Biochemist: The target is thioredoxin, with the sequence MKRVRNPVIKKPVEITENTFNDFITRKKYAIIDCWAAWCMPCRIIAPSIEKIAEEYGDKVAVGKLDVDKNRGIASKFGIMSIPTVLFFRDGHLVDNIIGAVPKHVLEEKLKQVMG

The starting antibody Fv is VH: QVQLQQSGPELVRPGVSVKISCKGSGYTFEYYAIHWVKQSHAKSLEWIGVFFIYVDKANYNQKFKGRATMTVDKSSSTAYMELARLTSEDSAIYYCARSDGYNMFSLRLDYWGQGTSVTVSS VL: DIVLTQSPASLAVSLGQRATISCRASESLSKLGYNFLNWFQQKPGQPPKLLISAASKLESGVPARFIGSGSGTDFSLNIHPVEEDDTAMYFCQQNLSDTFTFGGGTKLEIK

Structure prediction before any mutation:
Amino acid sequence: MKRVRNPVIKKPVEITENTFNDFITRKKYAIIDCWAAWCMPCRIIAPSIEKIAEEYGDKVAVGKLDVDKNRGIASKFGIMSIPTVLFFRDGHLVDNIIGAVPKHVLEEKLKQVMG
Amino acid sequence: QVQLQQSGPELVRPGVSVKISCKGSGYTFEYYAIHWVKQSHAKSLEWIGVFFIYVDKANYNQKFKGRATMTVDKSSSTAYMELARLTSEDSAIYYCARSDGYNMFSLRLDYWGQGTSVTVSS
Amino acid sequence: DIVLTQSPASLAVSLGQRATISCRASESLSKLGYNFLNWFQQKPGQPPKLLISAASKLESGVPARFIGSGSGTDFSLNIHPVEEDDTAMYFCQQNLSDTFTFGGGTKLEIK
């Protein structure tokens, strides 16, 4: 008898330096919200990232990276301001959005990356 | 050149609301944020909140949440702040100010309106 | 809320001398190598004018005799040499937390 899955509401996954490489390769596409707890504009876009996780979570790995706690990753990708949203394809960074933007702008970029 | 033009002085009775306008010109209004700041007779400055126009979101100082309402009309490049249930403690000059960009390192109050005097008298 | 304590509340300085205004924050304003502390000048009947951002970055059109410094919780504004036009209120302001706050202000007079 096939096991019936419970409905799962997809949410952004907390990423650390130890989980980063696995996260960006677990699906063909990944999006990472680079933020910090003290960052007001980061909290402004957080609901949009959550909605994207709900809508695209089956095809896209959606994560959040606290740059204050993960300085090495922030440095590696040259994160000079927050919020910054990183877009990955096949484990490689292919685009970003710097600053707080509306959900539809994030979606347009994501769809562009997904081709 | 960047300009923020505010509405004129208000003389009101306690318990009513006031709505102040702030019209931006000389820049792309919808890509910036508008902040509101109260300055009382003691010269103290209190930040009321910010409206991030591009993302259509507000963040309020908790002290003013529930009494202050910030809105924007993008088509007229005009921001509004309405303050409800006024008391004499609300008598002050109210400023709008903009910040450039929407990242944490660009929230600088770089241009200010001329101020709107609100006097609450019984 | 982050409390900013300015000192002195009032300062009278002879023309050509140095004025020093202190701003102390109730918690660190330094994050990721950036200082979330700004200085404003306000002349009578005018709105505040941004002088310095990021503790030490001089805003366009502001004379170099305005020097901001500090990090963490301790910041200062130095004006040297003081000129007649510098008679004003000066405010520090933090833009780190969810609620921006201002210092209580320092009145500078030229004697």
């Amino acid at each position: 008898m096939k096991r019936v899955r419970n409905p799962v509401i997809k949410k952004p996954v907390e990423i650390t330096e130890n989980t980063f490489n696995d996260f960006i390769t677990r699906k063909k596409y990944a999006i990472i919200d680079c933020w910090a707890a003290w960052c007001m504009p980061c909290r402004i876009i957080a609901p949009s990232i959550e909605k994207i996780a709900e809508e695209y979570g089956d095809k896209v790995a959606v994560g959040k990276l606290d740059v204050d706690k993960n300085r090495g990753i922030a440095s590696k990708f040259g994160i000079m301001s927050i919020p910054t949203v990183l877009f990955f394809r096949d484990g490689h960074l292919v685009d970003n959005i710097i600053g707080a933007v509306p959900k539809h702008v994030l979606e347009e970029k994501l769809k562009q990356v997904m081709g | 050149q960047v300009q923020l033009q505010q509405s004129g002085p208000e003389l009101v009775r306690p318990g009513v609301s006031v709505k102040i306008s702030c019209k931006g010109s000389g820049y792309t209004f919808e890509y910036y944020a508008i902040h509101w700041v109260k300055q009382s007779h003691a010269k103290s400055l209190e930040w009321i909140g910010v409206f991030f126009i591009y993302v259509d979101k507000a963040n309020y100082n908790q002290k003013f949440k529930g009494r202050a309402t910030m809105t924007v009309d993008k088509s007229s490049s005009t921001a509004y702040m309405e303050l409800a249930r006024l008391t004499s403690e609300d008598s002050a000059i109210y400023y709008c100010a903009r910040s450039d960009g929407y990242n944490m390192f660009s929230l600088r109050l770089d241009y200010w309106g001329q101020g709107t005097s609100v006097t609450v008298s019984s | 809320d982050i409390v900013l304590t300015q000192s002195p509340a009032s300062l009278a300085v002879s023309l050509g001398q140095r004025a020093t205004i202190s701003c102390r924050a109730s918690e660190s304003l330094s994050k990721l190598g950036y200082n979330f502390l700004n200085w404003f000048q306000q002349k009578p009947g005018q709105p505040p004018k941004l002088l310095i951002s990021a503790a030490s970055k001089l805003e366009s059109g502001v004379p170099a005799r305005f020097i901001g410094s500090g990090s963490g919780t301790d910041f200062s504004l130095n004006i040297h040499p003081v000129e007649e036009d510098d008679t004003a209120m000066y405010f520090c302001q933090q833009n780190l937390s969810d609620t921006f706050t201002f210092g209580g202000g320092t009145k500078l007079e030229i004697k």

Structural biologist: All structures and binding effects here come from computation rather than measurement.

Biochemist: Numbering sequentially along each chain, is the effect of HC V55L, HC F105Q and LC K31R positive, negative or null?

Structural biologist: Positive, by prediction, so this becomes the incumbent. HC L55 keeps valine's contacts with target A100, V101 and P102, and LC R31 stays against target W38. HC Q105 gives up W38 and only grazes target M80 and S81, while LC L32 gains target I82. No single change can claim the gain.

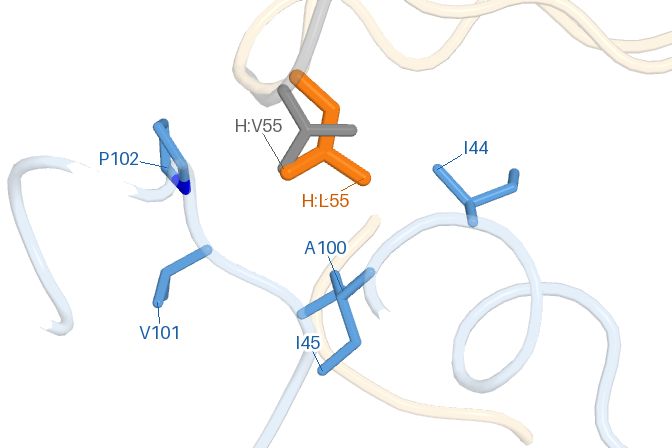
HC V55L near target A100, V101 and P102, with the old side chain gray, the new one orange and the target blue. The close-ups each come from a single predicted structure, whose polar contacts are dashed; only those that persist from model to model count as bonds in the text.

Biochemist: After LC R31M, L32A and Y34S, how well does it bind?

Structural biologist: Probably far less well. LC M31 still meets target W38, and position 34 has no lasting contact either way. LC A32 keeps W38 but loses target V67 and I82, suggesting that alanine underfills this hydrophobic patch.

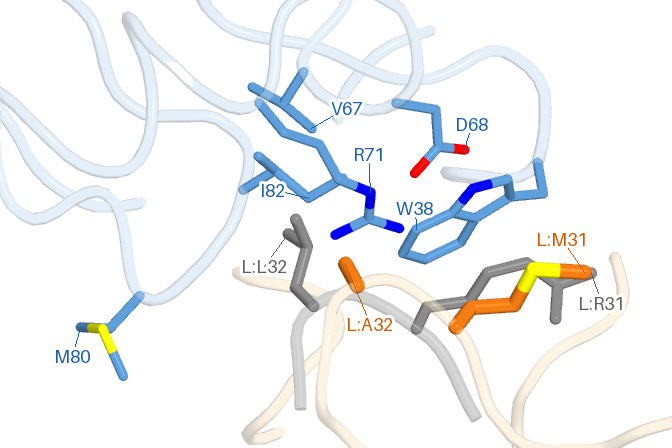
LC L32A and R31M beside target W38, V67 and I82.

Biochemist: How would you describe the impact of LC D98H and F100A?

Structural biologist: Negative, most likely. In the third LC loop, H98 trades a salt bridge to target R43 for hydrogen bonds to R43 and the target A37 backbone, plus some packing. LC A100 loses phenylalanine's contact with target M40. The new contacts apparently don't repay the losses.

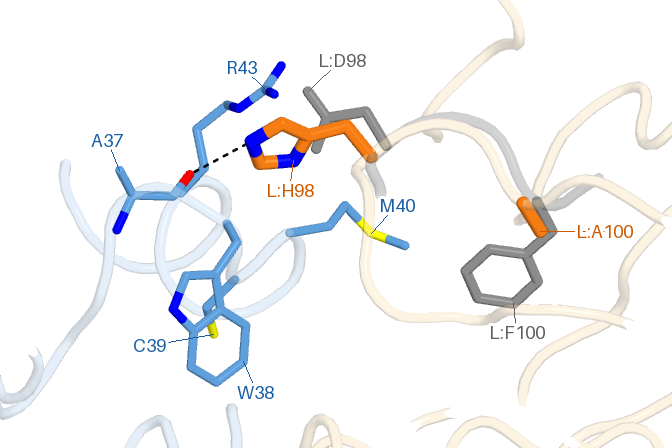
LC D98H and F100A near target A37, M40 and R43.

Biochemist: With HC L55I and Y102N, does it bind more or less avidly?

Structural biologist: Apparently neither, in the model, so the incumbent stays. HC I55 adds target I44 to leucine's contacts. HC N102 adds a hydrogen bond to target A100 and keeps the existing backbone pairing, which needs no particular side chain and may explain the tolerance.

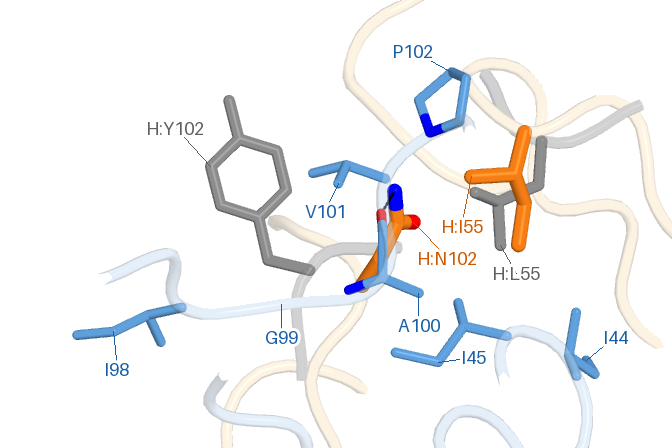
HC L55I and Y102N near target I44, A100, V101 and P102.

Biochemist: Frankly, are HC Y54F and LC L32P bad news?

Structural biologist: Yes, predicted binding suffers. HC F54 keeps target P102 and adds V105, but LC P32 leaves target W38, V67 and I82, merely brushing R71. The vacated patch is the likelier cause, and proline may also constrain the loop.

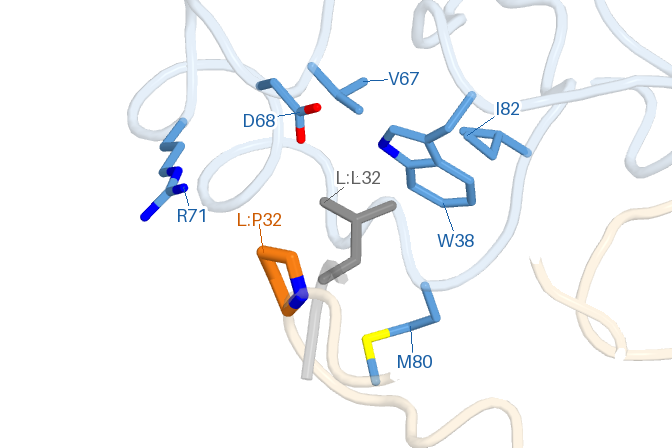
LC L32P near target W38, V67, R71 and I82.

Biochemist: Would you keep or drop HC Y54V with M104W?

Structural biologist: Drop it; computed binding falls sharply. HC V54 scarcely reaches target P102. In the third HC loop, W104 retains the backbone bond to target I82 but loses C39 and P41, and LC L32 loses I82. The indole may be too bulky for methionine's niche.

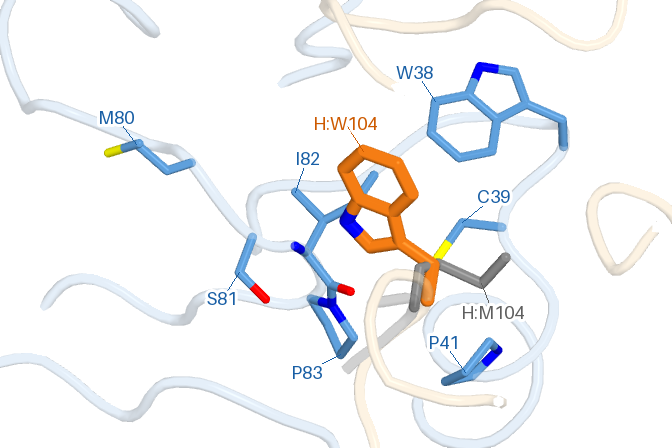
HC M104W among target W38, C39, P41 and I82.

Biochemist: Is the effect of HC L55N, HC N103R and LC Y34D positive, negative or null?

Structural biologist: Strongly negative, as modelled. HC N55 abandons target A100, V101 and P102 for I44, HC R103 shifts from target S81 to I98, and LC D34 just skims target M80. Polar groups now face greasy surfaces, which plausibly costs more in lost hydration than it returns.

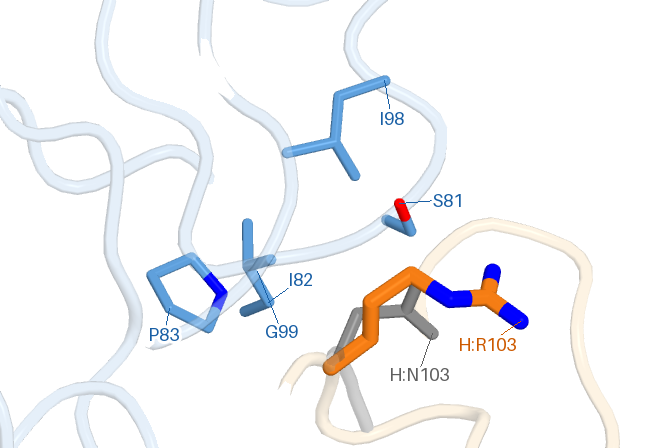
HC N103R near target S81 and I98.

Biochemist: After HC V50I, HC Y54T and LC Y34G, how well does it bind?

Structural biologist: Probably about as well as the incumbent, which stays. HC I50 still meets target M40, HC T54 still meets target P102, and LC 34 remains out of contact. Neither tyrosine ring looks essential.

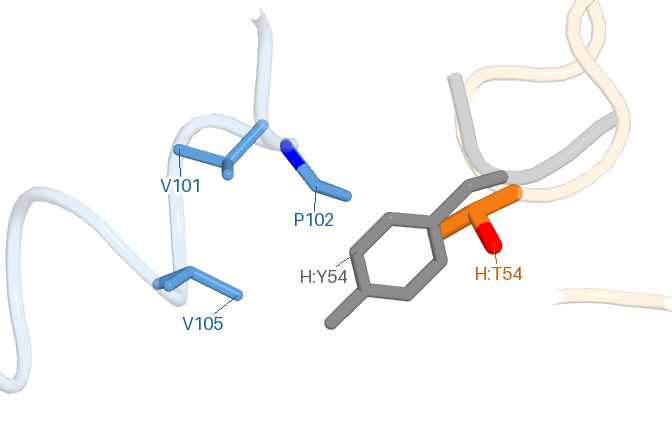
HC Y54T beside target P102 and V105.

Biochemist: How would you describe the impact of HC Y54R, HC K57D and LC L32V?

Structural biologist: Negligible, most likely, so nothing carries forward. HC R54 retains target P102, and HC 57 touches target I44 with either charge, suggesting that charge matters little there. LC V32 loses target I82 but preserves hydrophobic contact with W38 and V67.

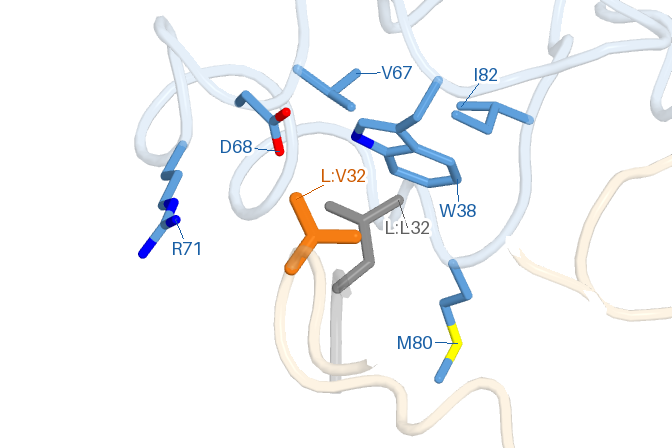
LC L32V near target W38, V67 and I82.

Biochemist: With HC N103H and LC F36N, does it bind more or less avidly?

Structural biologist: Much less avidly, the prediction suggests. HC H103 sits against target S81 as asparagine does, but LC N36 loses phenylalanine's contact with target W38. That missing aromatic partner is the visible suspect, though histidine could contribute.

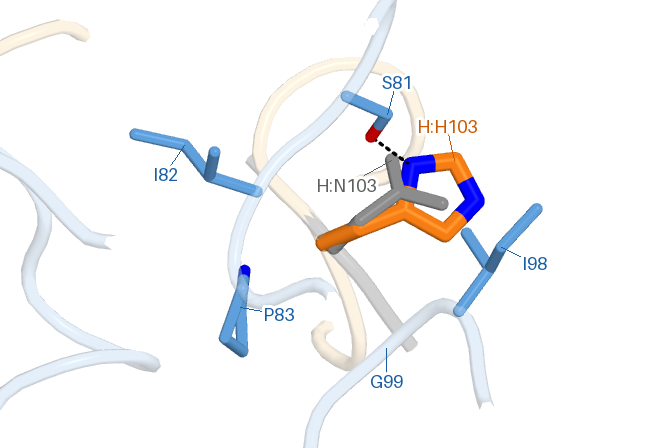
HC N103H near target S81 and I82.

Biochemist: Are HC M104Q and LC S97K bad news?

Structural biologist: No, good news: predicted binding rises, making this the incumbent. HC Q104 preserves methionine's contacts with target W38, C39, P41 and I82, and adds a hydrogen bond to the target M40 backbone. Unlike serine, LC K97 engages W38, through packing and a backbone bond. HC N103 also gains a bond to target S81. Glutamine seems to combine a slender fit with a useful polar tip, but the changes aren't tested separately.

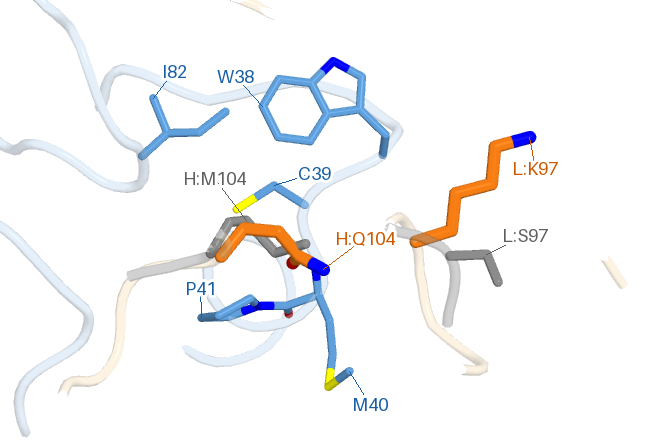
HC M104Q and LC S97K around target W38, C39, M40 and P41.

Biochemist: Would you keep or drop HC E30T, HC N103T and LC L32M?

Structural biologist: Keep it as the new incumbent; computed binding improves. HC 30 makes no lasting contact either way. HC T103 loses the hydrogen bond to target S81 but extends its packing to I82 and I98. LC M32 holds target W38, V67 and I82 while adding I79 and M80. Its flexible chain may fill that patch more completely, although the credit is shared.

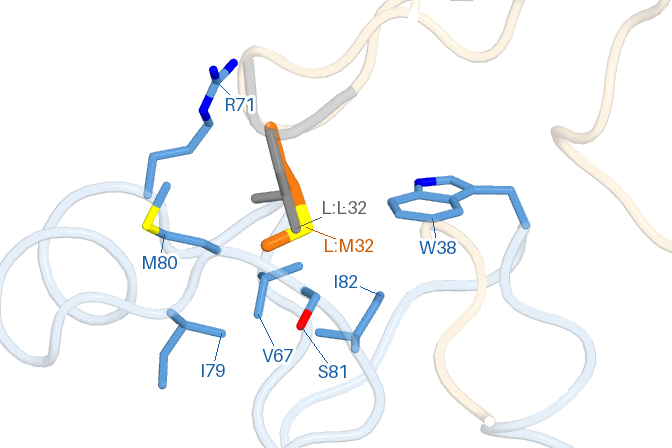
LC L32M among target W38, V67, I79, M80 and I82.

Biochemist: Is the effect of HC Y54S, LC M32Y and LC F36V positive, negative or null?

Structural biologist: Heavily negative, by prediction. HC S54 loses target V105 and nearly loses P102. LC Y32 forms hydrogen bonds with target D68, A74, S75 and I79, but leaves W38, M80 and I82. LC V36 also loses W38, and HC Q105 loses a backbone bond to M80 present in the incumbent. Extra hydrogen bonds seem a poor exchange for uncovering the tryptophan.

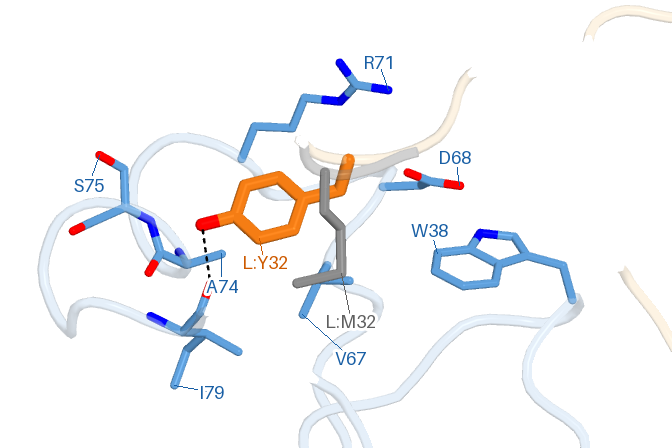
LC M32Y near target W38, D68, A74, S75 and I79.

Biochemist: After LC M32D and D98M, how well does it bind?

Structural biologist: Probably far less well. LC D32 forfeits the hydrophobic patch, forming a salt bridge with target R71 but lying near the like-charged target D68. LC M98 swaps its salt bridge to target R43 for contact with M40. Both replacements appear to suit their surroundings poorly.

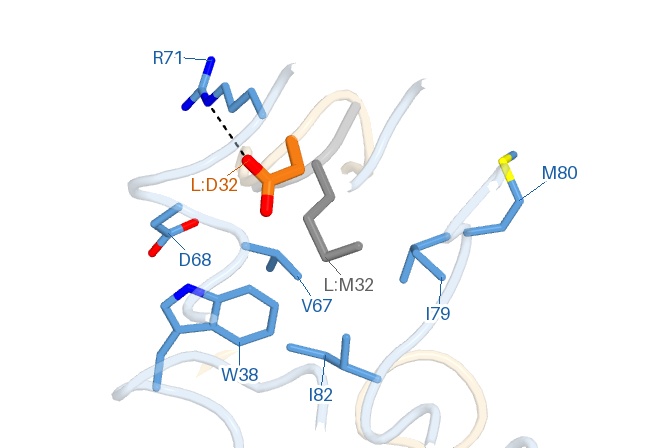
LC M32D near target V67, D68 and R71.

Biochemist: How would you describe the impact of HC L55Y, HC Q105E and LC F100R?

Structural biologist: Very negative, most likely. HC Y55 hydrogen-bonds to the target A100 and V101 backbone but loses P102. HC E105 loses the bond to the target M80 backbone, perhaps because a carboxylate cannot donate hydrogen bonds as an amide can. LC R100 hardly reaches target M40, and neighbouring contacts loosen too, so the blame is hard to place.

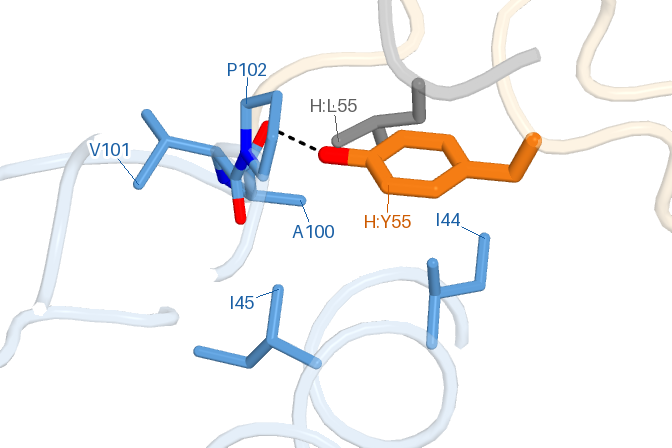
HC L55Y near target I44, A100, V101 and P102.

Biochemist: With LC R31F and L96R, does it bind more or less avidly?

Structural biologist: Less avidly, the model suggests. Both positions still touch target W38, and LC F31 spreads onto target V67, D68 and R71. However, LC M32 loses W38, V67 and target I79, so the new ring may displace a useful neighbour.

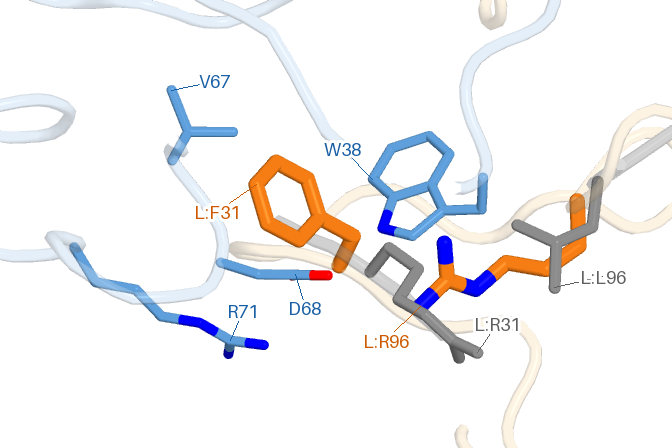
LC R31F and L96R around target W38, V67, D68 and R71.

Biochemist: Which design comes out best overall?

Structural biologist: The incumbent from round twelve, predicted to bind far better than the start, with a confidently modelled interface. It carries HC E30T, V55L, N103T, M104Q and F105Q, plus LC K31R, L32M and S97K.

Its sequence is VH: QVQLQQSGPELVRPGVSVKISCKGSGYTFTYYAIHWVKQSHAKSLEWIGVFFIYLDKANYNQKFKGRATMTVDKSSSTAYMELARLTSEDSAIYYCARSDGYTQQSLRLDYWGQGTSVTVSS VL: DIVLTQSPASLAVSLGQRATISCRASESLSRMGYNFLNWFQQKPGQPPKLLISAASKLESGVPARFIGSGSGTDFSLNIHPVEEDDTAMYFCQQNLKDTFTFGGGTKLEIK

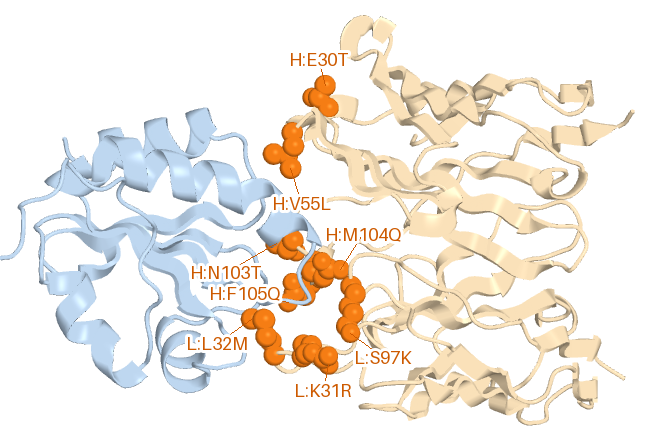
The whole final complex, with the target pale blue, the binder pale orange and side chains that differ from the start as orange spheres.

Biochemist: What does this target want from a binder?

Structural biologist: The predictions favor surrounding target W38 with LC R31, M32, F36, L96 and K97, keeping an aromatic ring at LC 36 and a flexible hydrophobic chain at LC 32 that reaches target V67, I79, M80 and I82. In the third HC loop, they favor small threonine at 103, glutamines at 104 and 105 bonding to target backbone, and main-chain pairing from HC 102 and 104 to target A100 and I82.

They also favor an aliphatic HC 55 against target A100 through P102, LC F100 against target M40, and an acidic LC 98 opposite target R43. HC 54 and 57 look more forgiving.

They argue against tiny, rigid, aromatic or charged residues at LC 32, bulk at HC 104, and trading hydrophobic packing for hydrogen bonds. Since every round combines changes, these preferences remain inferences.